Interviewer: Two sequences open this discussion, a target and a 92-residue minibinder made against it.
Target, a bacterial MoaD/ThiS family protein: MKEAPEMSIRLHLPSRFYYLYEGRDVLDVPGKSVAECLDELVRIIPLMKKALSYASGSMDPHIKVLVNQERVGREGLARKVNDGDEIHFVLGTA
Starting binder: VSRAIREARRELRRLRRSGKSKRRVRLEVLEILIRVLGEVDPEEERAMRKALRRLERGEPEFWTVFFRVMDRLAEKFPSEEMRRLVREVARA

Co-folded model of the target and the binder:
């Protein structure tokens, strides 16, 4: 199996950390959950682990996660995603 | 490329090869970055040196100070210079 999805989940990264991104704040990654997409993001940009305080199922509470414009509920980072979904990582607690 | 950034990148490369402990490397990375900050924002440099003195015991306070310094640098230096600096920081 050599073919992988070319467009899977679109990640919209927080603007605050733009200096970590190689000219783009939008990335397409594979994954079946928010957590899986975050694992892929951290593999591509290792400092994002620290920027988001991401570890094993949790992330900085000041960062909101939206899947297709809906805030993720109690399922947290385990929220399932499908090809073509978009995830926004947004700074703010308000 | 700004002289301060070039010098910082050289220092970071030397630090990467130094064999110092992880804790010592992190403190020196932050000292290097705060020194660069002082070239463009002396008031914020002073504030960050105070934060550095309180930071003796590590993360997550290290990363809070680190990203605050990086945010201020990113306000003053072009994106390409920042990307080169970040590349060296990540390697250190």
């Amino acid at each position: 199996m050599k073919e992988a999805p070319e467009m899977s989940i679109r990640l919209h990264l927080p603007s605050r950390f733009y200096y970590l991104y190689e000219g783009r704040d939008v990335l397409d990654v594979p994954g079946k959950s928010v957590a899986e997409c975050l694992d892929e993001l951290v593999r591509i940009i290792p400092l994002m682990k620290k920027a988001l305080s991401y570890a094993s199922g949790s992330m900085d509470p000041h960062i909101k996660v939206l899947v297709n414009q809906e805030r993720v509920g109690r399922e947290g980072l385990a929220r399932k995603v499908n090809d073509g979904d978009e995830i926004h990582f947004v700074l703010g607690t308000a | 490329v700004s002289r301060a950034i070039r010098e910082a990148r050289r220092e970071l490369r030397r630090l990467r090869r130094s064999g110092k402990s992880k804790r010592r490397v992190r403190l020196e990375v932050l000292e290097i970055l705060i020194r660069v900050l002082g070239e463009v924002d002396p008031e914020e440099e002073r504030a960050m040196r105070k934060a550095l003195r309180r930071l003796e015991r590590g993360e997550p306070e290290f990363w809070t100070v680190f990203f605050r310094v990086m945010d201020r640098l990113a306000e003053k230096f072009p994106s390409e210079e920042m990307r080169r600096l970040v590349r060296e920081v990540a390697r250190a």
What does the site look like?

Designer: MoaD and ThiS proteins are small sulfur carriers with a ubiquitin-like fold. The target's site centres on Y18, Y19 and L20, with L47, K50 and A51 alongside and R16, F17, E22, G23 and I45 in nearby loops. It is a largely greasy, aromatic patch with charges at its edges. The binder meets it mainly with helices 4 and 5. In helix 4, W63 covers target L47 and K50, F67 lies against F17, Y19, K50 and A51, M70 touches Y19, D71 pairs with R16, and A74 sits by Y18 and Y19. In helix 5, R83 reaches E22, V86 meets Y19 and A90 meets L47. In helix 2, R26 sits near K50, which has the same charge. Every structure and every binding outcome we discuss is a computer prediction; nothing here has been measured.

Interviewer: The first candidate changes one residue near the start of binder helix 5. Can S to P at position 79 be regarded as beneficial for predicted engagement of the target?

Designer: Yes, it is predicted to be beneficial, by a plain margin, so it becomes the current lead. S79 only grazes target Y18, while P79 rests firmly against it. M82 also picks up Y18, and R83 moves from E22 to Y19. A likely reason is that proline offers the tyrosine ring a greasier surface than serine does.

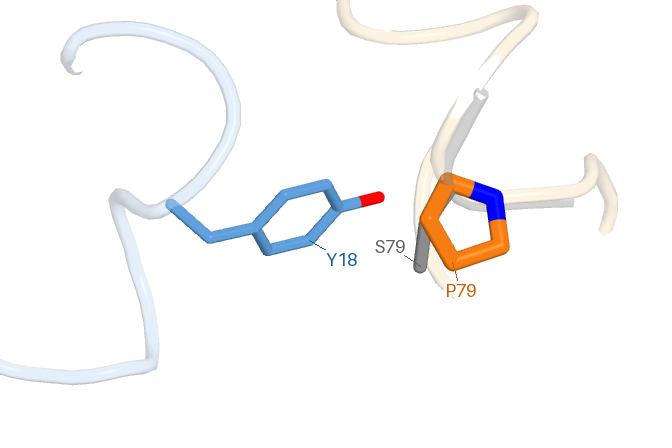
S to P at position 79, with the old side chain in gray, the new one in orange and target Y18 in blue, the old binder being laid onto the new pose. Each close-up shows one of several predicted models, with close polar atoms joined by dashes; the discussion ignores those that don't recur across predictions.

Interviewer: Next, three substitutions together: A to L at position 74, P to A at 79 and R to Q at 83. Does this variant weaken or strengthen the predicted association with the target?

Designer: It weakens it, by a large predicted margin, and the current lead stays. In that lead A74 lies lightly by target Y18, P79 covers Y18 and R83 lies along Y19. The variant has no reliably modelled pose, so its new contacts can't be read. Perhaps the bulkier leucine crowds Y18 while alanine covers less of it than proline, but the three changes can't be separated.

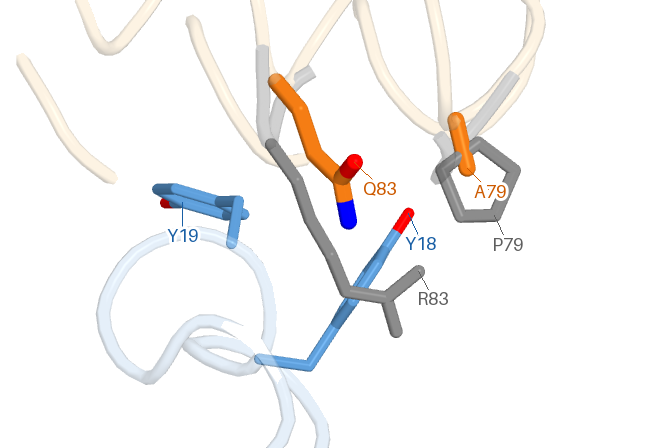
R to Q at position 83 and P to A at position 79, shown with target Y18 and Y19.

Interviewer: A single substitution in helix 5 now, M to P at position 82. Does it show enhanced predicted affinity over the current lead?

Designer: No, predicted affinity is diminished, plainly so, and the lead is kept. M82 lies against target Y18, and with proline the model no longer places the binder with confidence. The likely reason is reach: proline's compact ring can't extend as methionine's long, flexible chain does.

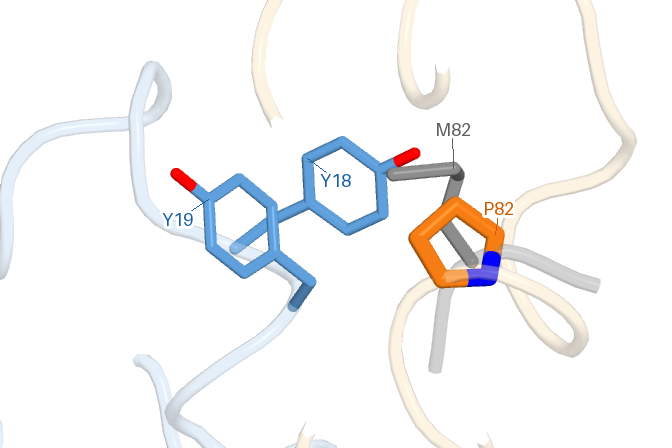
M to P at position 82, shown with target Y18 and Y19.

Interviewer: I would be grateful to learn whether the M to E variant at position 70, in helix 4, is expected to keep, gain or lose binding to the target.

Designer: It is likely to lose binding, and the predicted loss is large. The current lead is unchanged. M70 packs against target Y19, and the glutamate variant yields no dependable pose. A charged side chain is probably a poor replacement for a greasy one against that aromatic ring. Since this is the only change, the predicted loss belongs to it.

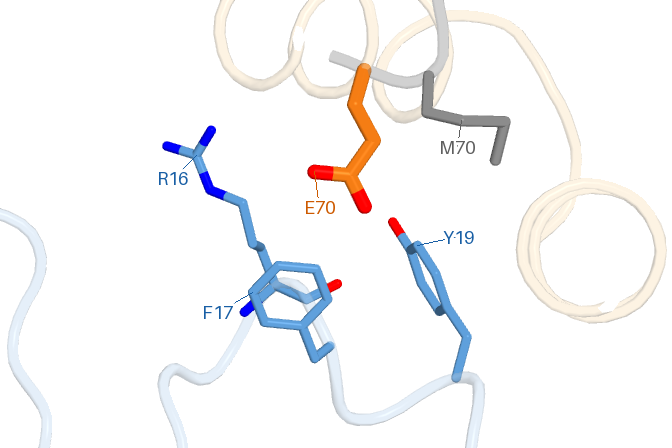
M to E at position 70, shown with target R16, F17 and Y19.

Interviewer: Hey, E to D at position 31, F to P at 62 and W to E at 63, all at once: good idea or bad idea for predicted binding?

Designer: Bad idea; predicted binding drops a long way, and the lead stands. E31 in helix 2 and F62 in helix 4 have no steady contact with the target. W63 does, covering L47 and K50. The variant's pose is too uncertain to interpret. Losing tryptophan's broad greasy surface over L47 probably hurts, though the proline beside it could also disturb helix 4, and the trial doesn't divide the blame.

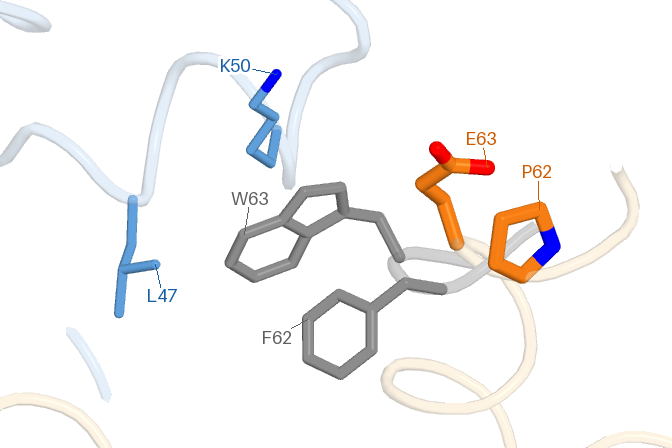
W to E at position 63 and F to P at position 62, laid onto the earlier design's pose, with target L47 and K50.

Interviewer: Relative to the current lead, would P to L at position 79 together with V to R at 86 be expected to raise or lower binding to the target?

Designer: Lower it, most likely, and by a lot, so neither is carried forward. Both positions are in helix 5: P79 covers target Y18 and V86 sits on Y19. The model finds no convincing arrangement for the pair. Arginine is much larger than valine and charged, which may not suit the space at Y19, but the leucine changes at the same time.

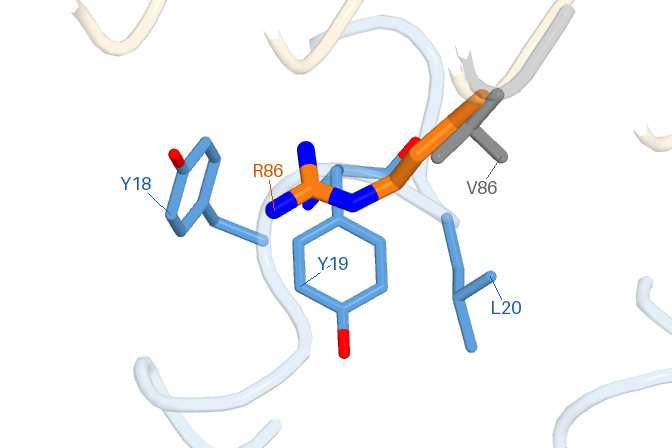
V to R at position 86, laid onto the earlier design's pose, with target Y18, Y19 and L20.

Interviewer: Staying at that position, can V to I at 86 be regarded as beneficial for predicted engagement of the target?

Designer: No, it is predicted to be detrimental, plainly though not drastically. The current lead remains. I86 keeps V86's contact with target Y19 and even adds L20, yet R83 loses its hold on Y19. The extra bulk may push its surroundings out of place, so one more contact here doesn't mean a better predicted fit.

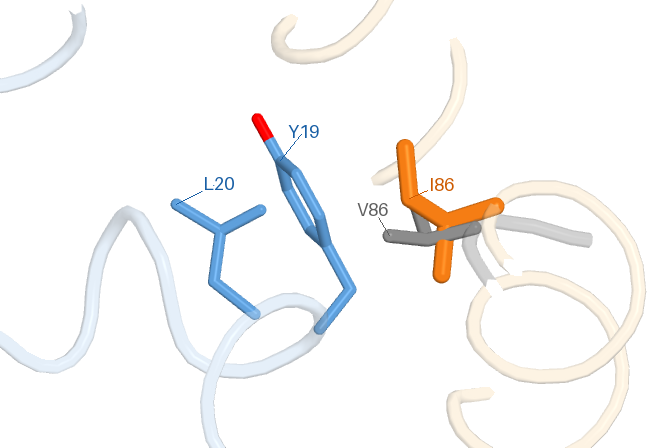
V to I at position 86, shown with target Y19 and L20.

Interviewer: Three substitutions in helix 4: F to Q at position 67, D to E at 71 and A to V at 74. Does this variant weaken or strengthen the predicted association with the target?

Designer: It weakens it, with a large predicted loss, and the lead holds. F67 packs on target F17, K50 and A51, D71 forms a salt bridge with R16, and A74 lies lightly by Y18. No credible pose emerges for the variant. Swapping an aromatic ring for a polar side chain is a plausible cause. The other two changes can't be judged from this trial, even though glutamate keeps aspartate's charge.

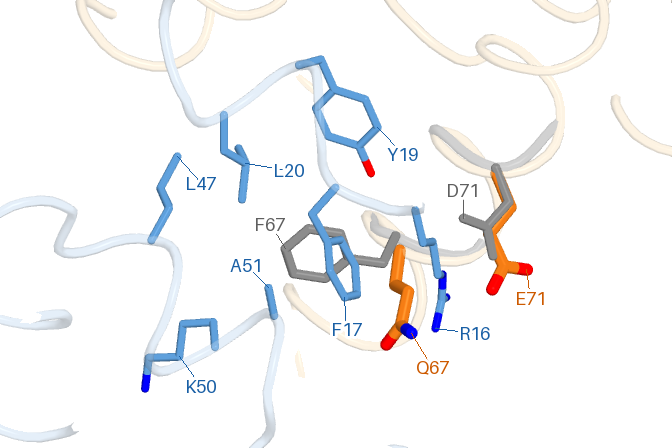
F to Q at position 67 and D to E at position 71, laid onto the earlier design's pose, with target R16, F17, Y19, L20, L47, K50 and A51.

Interviewer: Helix 4 again: M to S at position 70, D to Y at 71 and A to Y at 74. Does this one show enhanced predicted affinity over the current lead?

Designer: No, it is strongly diminished in the prediction, and nothing is adopted. M70's contact with target Y19, D71's salt bridge with R16 and A74's light touch on Y18 are all put at risk, and the modelled pose can't be trusted. Serine is small and polar where methionine is greasy, and tyrosine has no negative charge to offer R16. Either could contribute, as could the added bulk at 74.

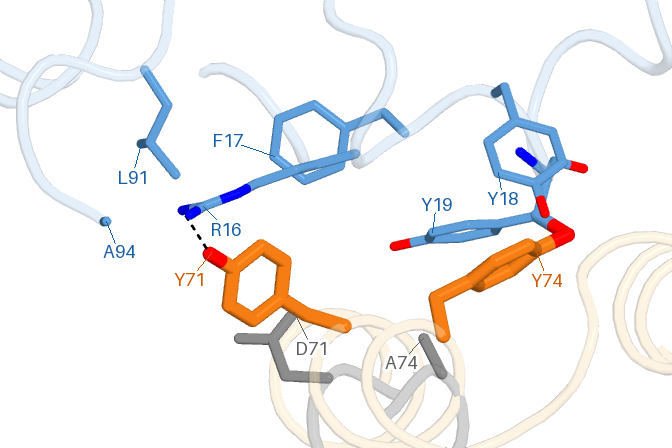
D to Y at position 71 and A to Y at position 74, shown with target R16, F17, Y18, Y19, L91 and A94.

Interviewer: I would be grateful to learn whether V to L at position 86 is expected to keep, gain or lose binding to the target.

Designer: It is likely to lose binding, and the predicted drop is large. The current lead stays put. V86 touches target Y19, while the leucine variant gives no pose worth reading. As with isoleucine, the side chain is greasy but bigger than valine, so the problem appears to be size rather than polarity.

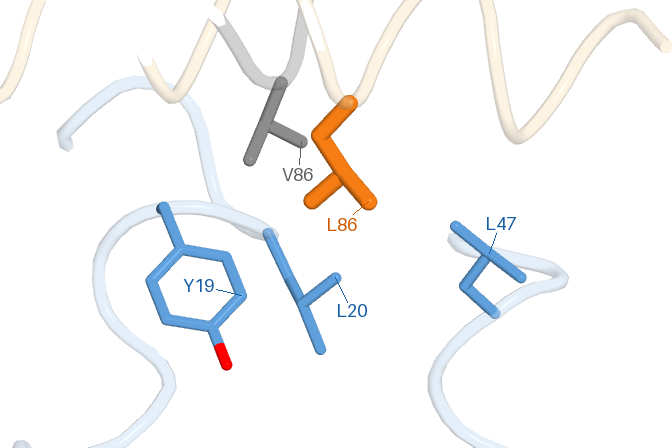
V to L at position 86, shown with target Y19, L20 and L47.

Interviewer: Hey, M to I at position 70, M to L at 82 and R to T at 83 together: good idea or bad idea for predicted binding?

Designer: Bad idea; predicted binding drops plainly, and the lead is retained. The contacts don't readily explain it. I70 still packs on target Y19, L82 shifts from Y18 to Y19, T83 touches Y19 and E22, and F67 gains Y19. Isoleucine and leucine are less flexible than methionine, which may make for a poorer fit, but that is a guess about a triple change.

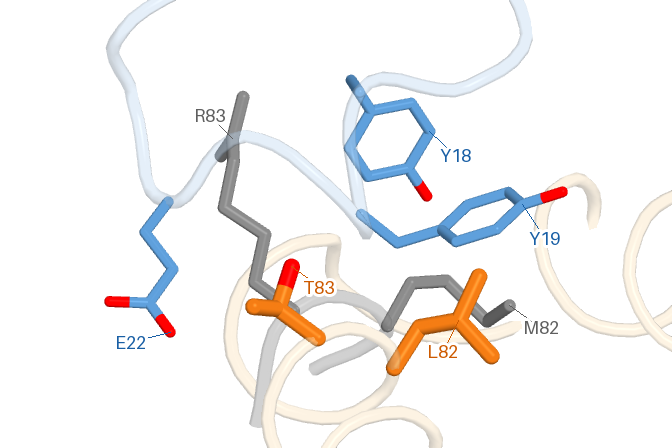
R to T at position 83 and M to L at position 82, shown with target Y18, Y19 and E22.

Interviewer: Now V to M at position 1, A to E at 47 and A to Q at 90. Relative to the current lead, would these be expected to raise or lower binding to the target?

Designer: Raise it, most likely, by a plain margin, and all three substitutions enter the new current lead. Position 1, in a loop, and position 47, in helix 3, have no steady target contact before or after. Position 90, in helix 5, does change: A90 makes no steady contact in the previous lead, while Q90 packs on target L47. R83 gives up Y19. Glutamine's longer reach is the likeliest contributor, though the trial doesn't isolate it.

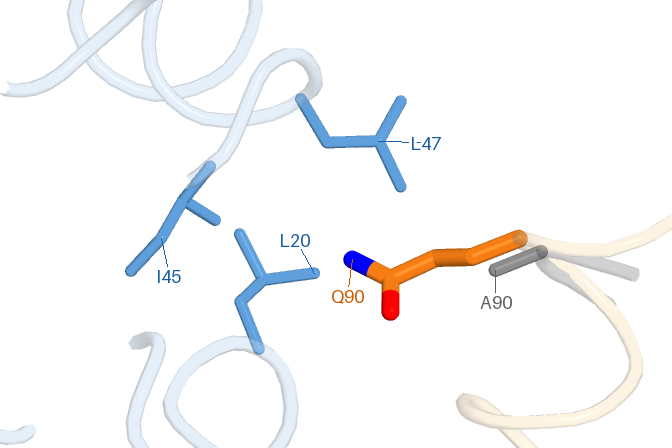
A to Q at position 90, shown with target L20, I45 and L47.

Interviewer: On that new lead, can A to Y at position 74, V to M at 86 and R to Y at 87 be regarded as beneficial for predicted engagement of the target?

Designer: No, the combination is predicted to be strongly detrimental, and it is dropped. A74 packs on target Y18, V86 on Y19, and R87 in helix 5 forms a salt bridge with E22. The variant gives no firm pose. Tyrosine can't supply arginine's positive charge to E22, and both 74 and 86 become bulkier, so there are several possible causes and no way to rank them.

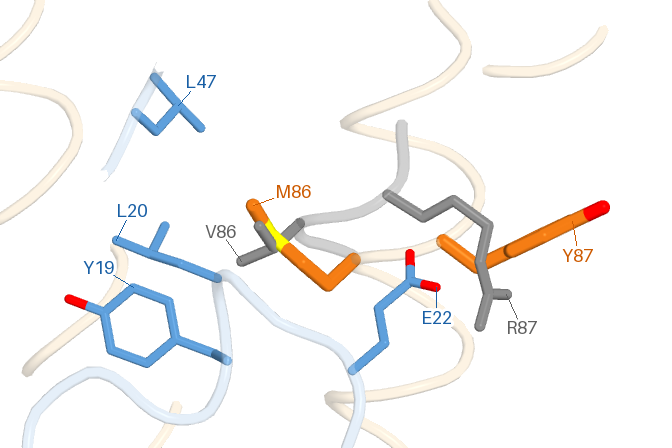
V to M at position 86 and R to Y at position 87, shown with target Y19, L20, E22 and L47.

Interviewer: A pair next: R to W at position 26, in helix 2, and V to S at 86. Does this variant weaken or strengthen the predicted association with the target?

Designer: It strengthens it, by a large predicted margin, and both changes go into the new current lead. R26 has no steady contact in the previous lead, whereas W26 packs on target L47. S86 still touches Y19 and adds a hydrogen bond from its side chain to Y19's backbone. R83 gains Y18 and Q90 gains L20. A broad greasy ring against leucine and a small polar group near the backbone both look favorable, but their shares are unknown.

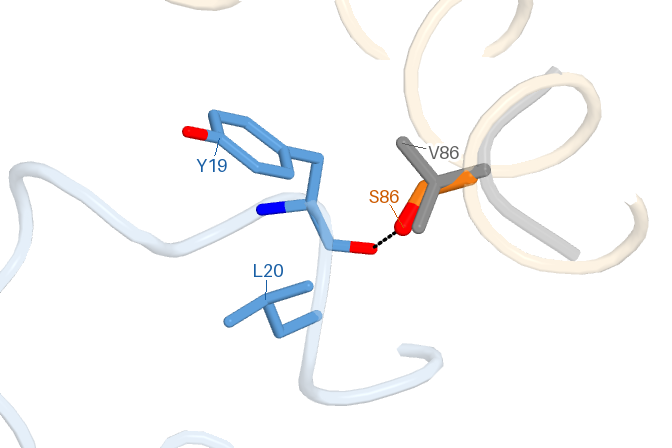
V to S at position 86, shown with target Y19 and L20.

Interviewer: Position 82 returns, with E to R at 56 and M to P at 82. Does this variant show enhanced predicted affinity over the current lead?

Designer: No, predicted affinity is greatly diminished, and the lead is unchanged. Position 56, in helix 3, has no steady target contact either way. M82 packs on target Y18 and Y19, but P82 only skims them. D71 and A74 gain contacts around those tyrosines, while Q90 loses L20. The gains evidently don't compensate in the prediction, and proline's short reach is again the likely weakness.

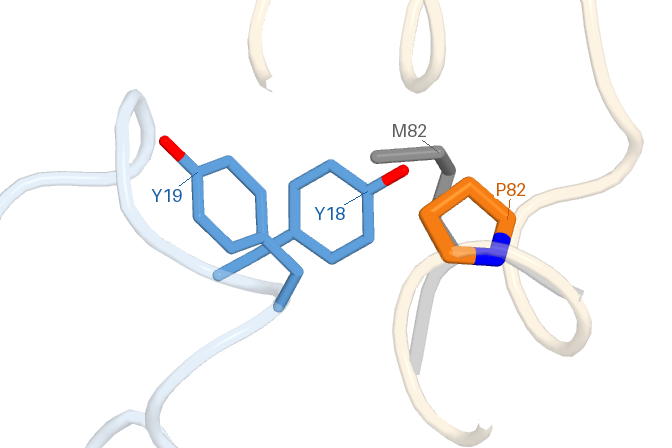
M to P at position 82, shown with target Y18 and Y19.

Interviewer: I would be grateful to learn whether W to F at position 63 with F to M at 66, both in helix 4, is expected to keep, gain or lose binding to the target.

Designer: It is likely to lose binding, again by a large predicted margin, so the lead remains. F63 still touches target L47 and K50, as W63 does, and M66 lightly meets L47 where F66 has no steady contact. Meanwhile M82 loses Y19 and R83 loses Y18. Phenylalanine is aromatic but smaller than tryptophan, so it may fill the space less well, though M66 could share the blame.

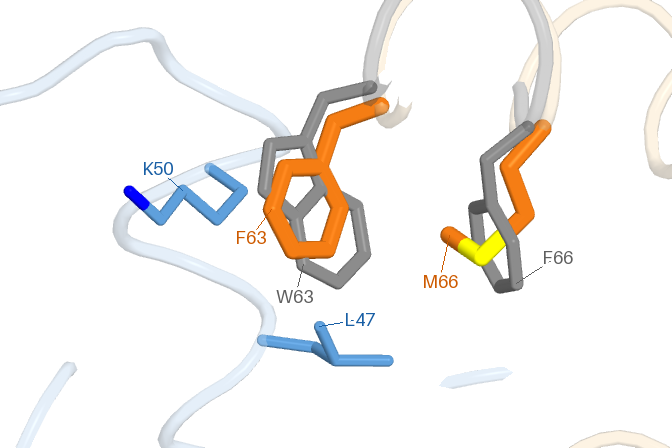
W to F at position 63 and F to M at position 66, shown with target L47 and K50.

Interviewer: Hey, R to I at position 83: good idea or bad idea for predicted binding?

Designer: Neither, really. Predicted binding holds about steady, and the current lead is kept. R83 packs on target Y18; I83 touches Y18, Y19 and E22, and F67 adds L20. Isoleucine's greasy contacts may roughly offset the loss of arginine's length and charge.

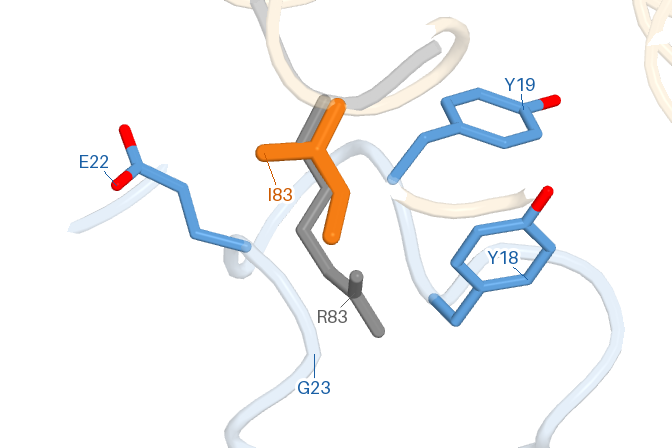
R to I at position 83, shown with target Y18, Y19, E22 and G23.

Interviewer: Where does that leave the best design?

Designer: It is the lead that carries W26 and S86, along with P79, M1, E47 and Q90. It is predicted to bind far better than the starting binder, with a confidently modelled interface.
Best design: MSRAIREARRELRRLRRSGKSKRRVWLEVLEILIRVLGEVDPEEEREMRKALRRLERGEPEFWTVFFRVMDRLAEKFPPEEMRRLSREVQRA

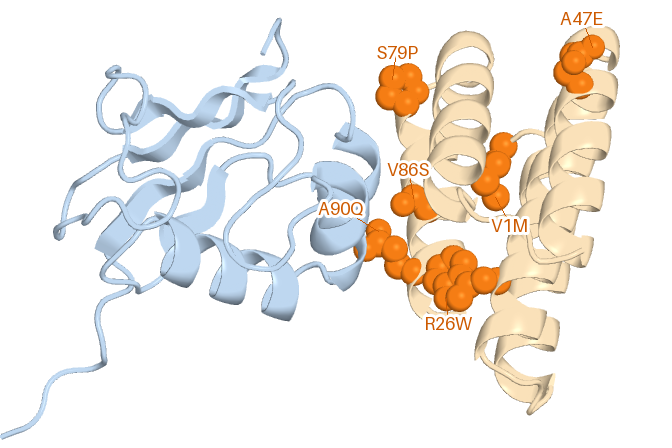
The whole complex, with the target in pale blue, the binder in pale orange and the side chains that differ from the starting binder as orange spheres.

Interviewer: So what does this target want from a binder?

Designer: The predictions favor broad, greasy cover over the target's Y18, Y19 and L47, with well-placed polar groups around it.

Over L47 and K50, they favor tryptophan at 63; glutamate and phenylalanine both fare far worse there, each alongside other changes. W26 and Q90 add contacts to L47, and both arrive in improved combinations. F67 covers F17, K50 and A51, and its one replacement, glutamine, fails within a triple.

At Y18 and Y19, methionine is favored at 70 and 82. Glutamate at 70 and proline at 82 each lose on their own, so avoid charge at the first and a short, rigid residue at the second. Proline suits 79, where it improves on serine by itself. Position 74 is best left small, since leucine, valine and tyrosine all appear in losing groups.

Position 86 calls for a compact side chain. Isoleucine and leucine lose individually, arginine and methionine lose in company, and serine belongs to the strongest single step, shared with W26.

At the edges, D71 pairs with R16, and both of its replacements sit in losing triples, so keeping it is prudent, not proven. Position 83 is more forgiving, as arginine and isoleucine come out about equal. The broader lesson is that a touch alone is not enough: several variants keep or gain contacts and are still predicted to bind worse.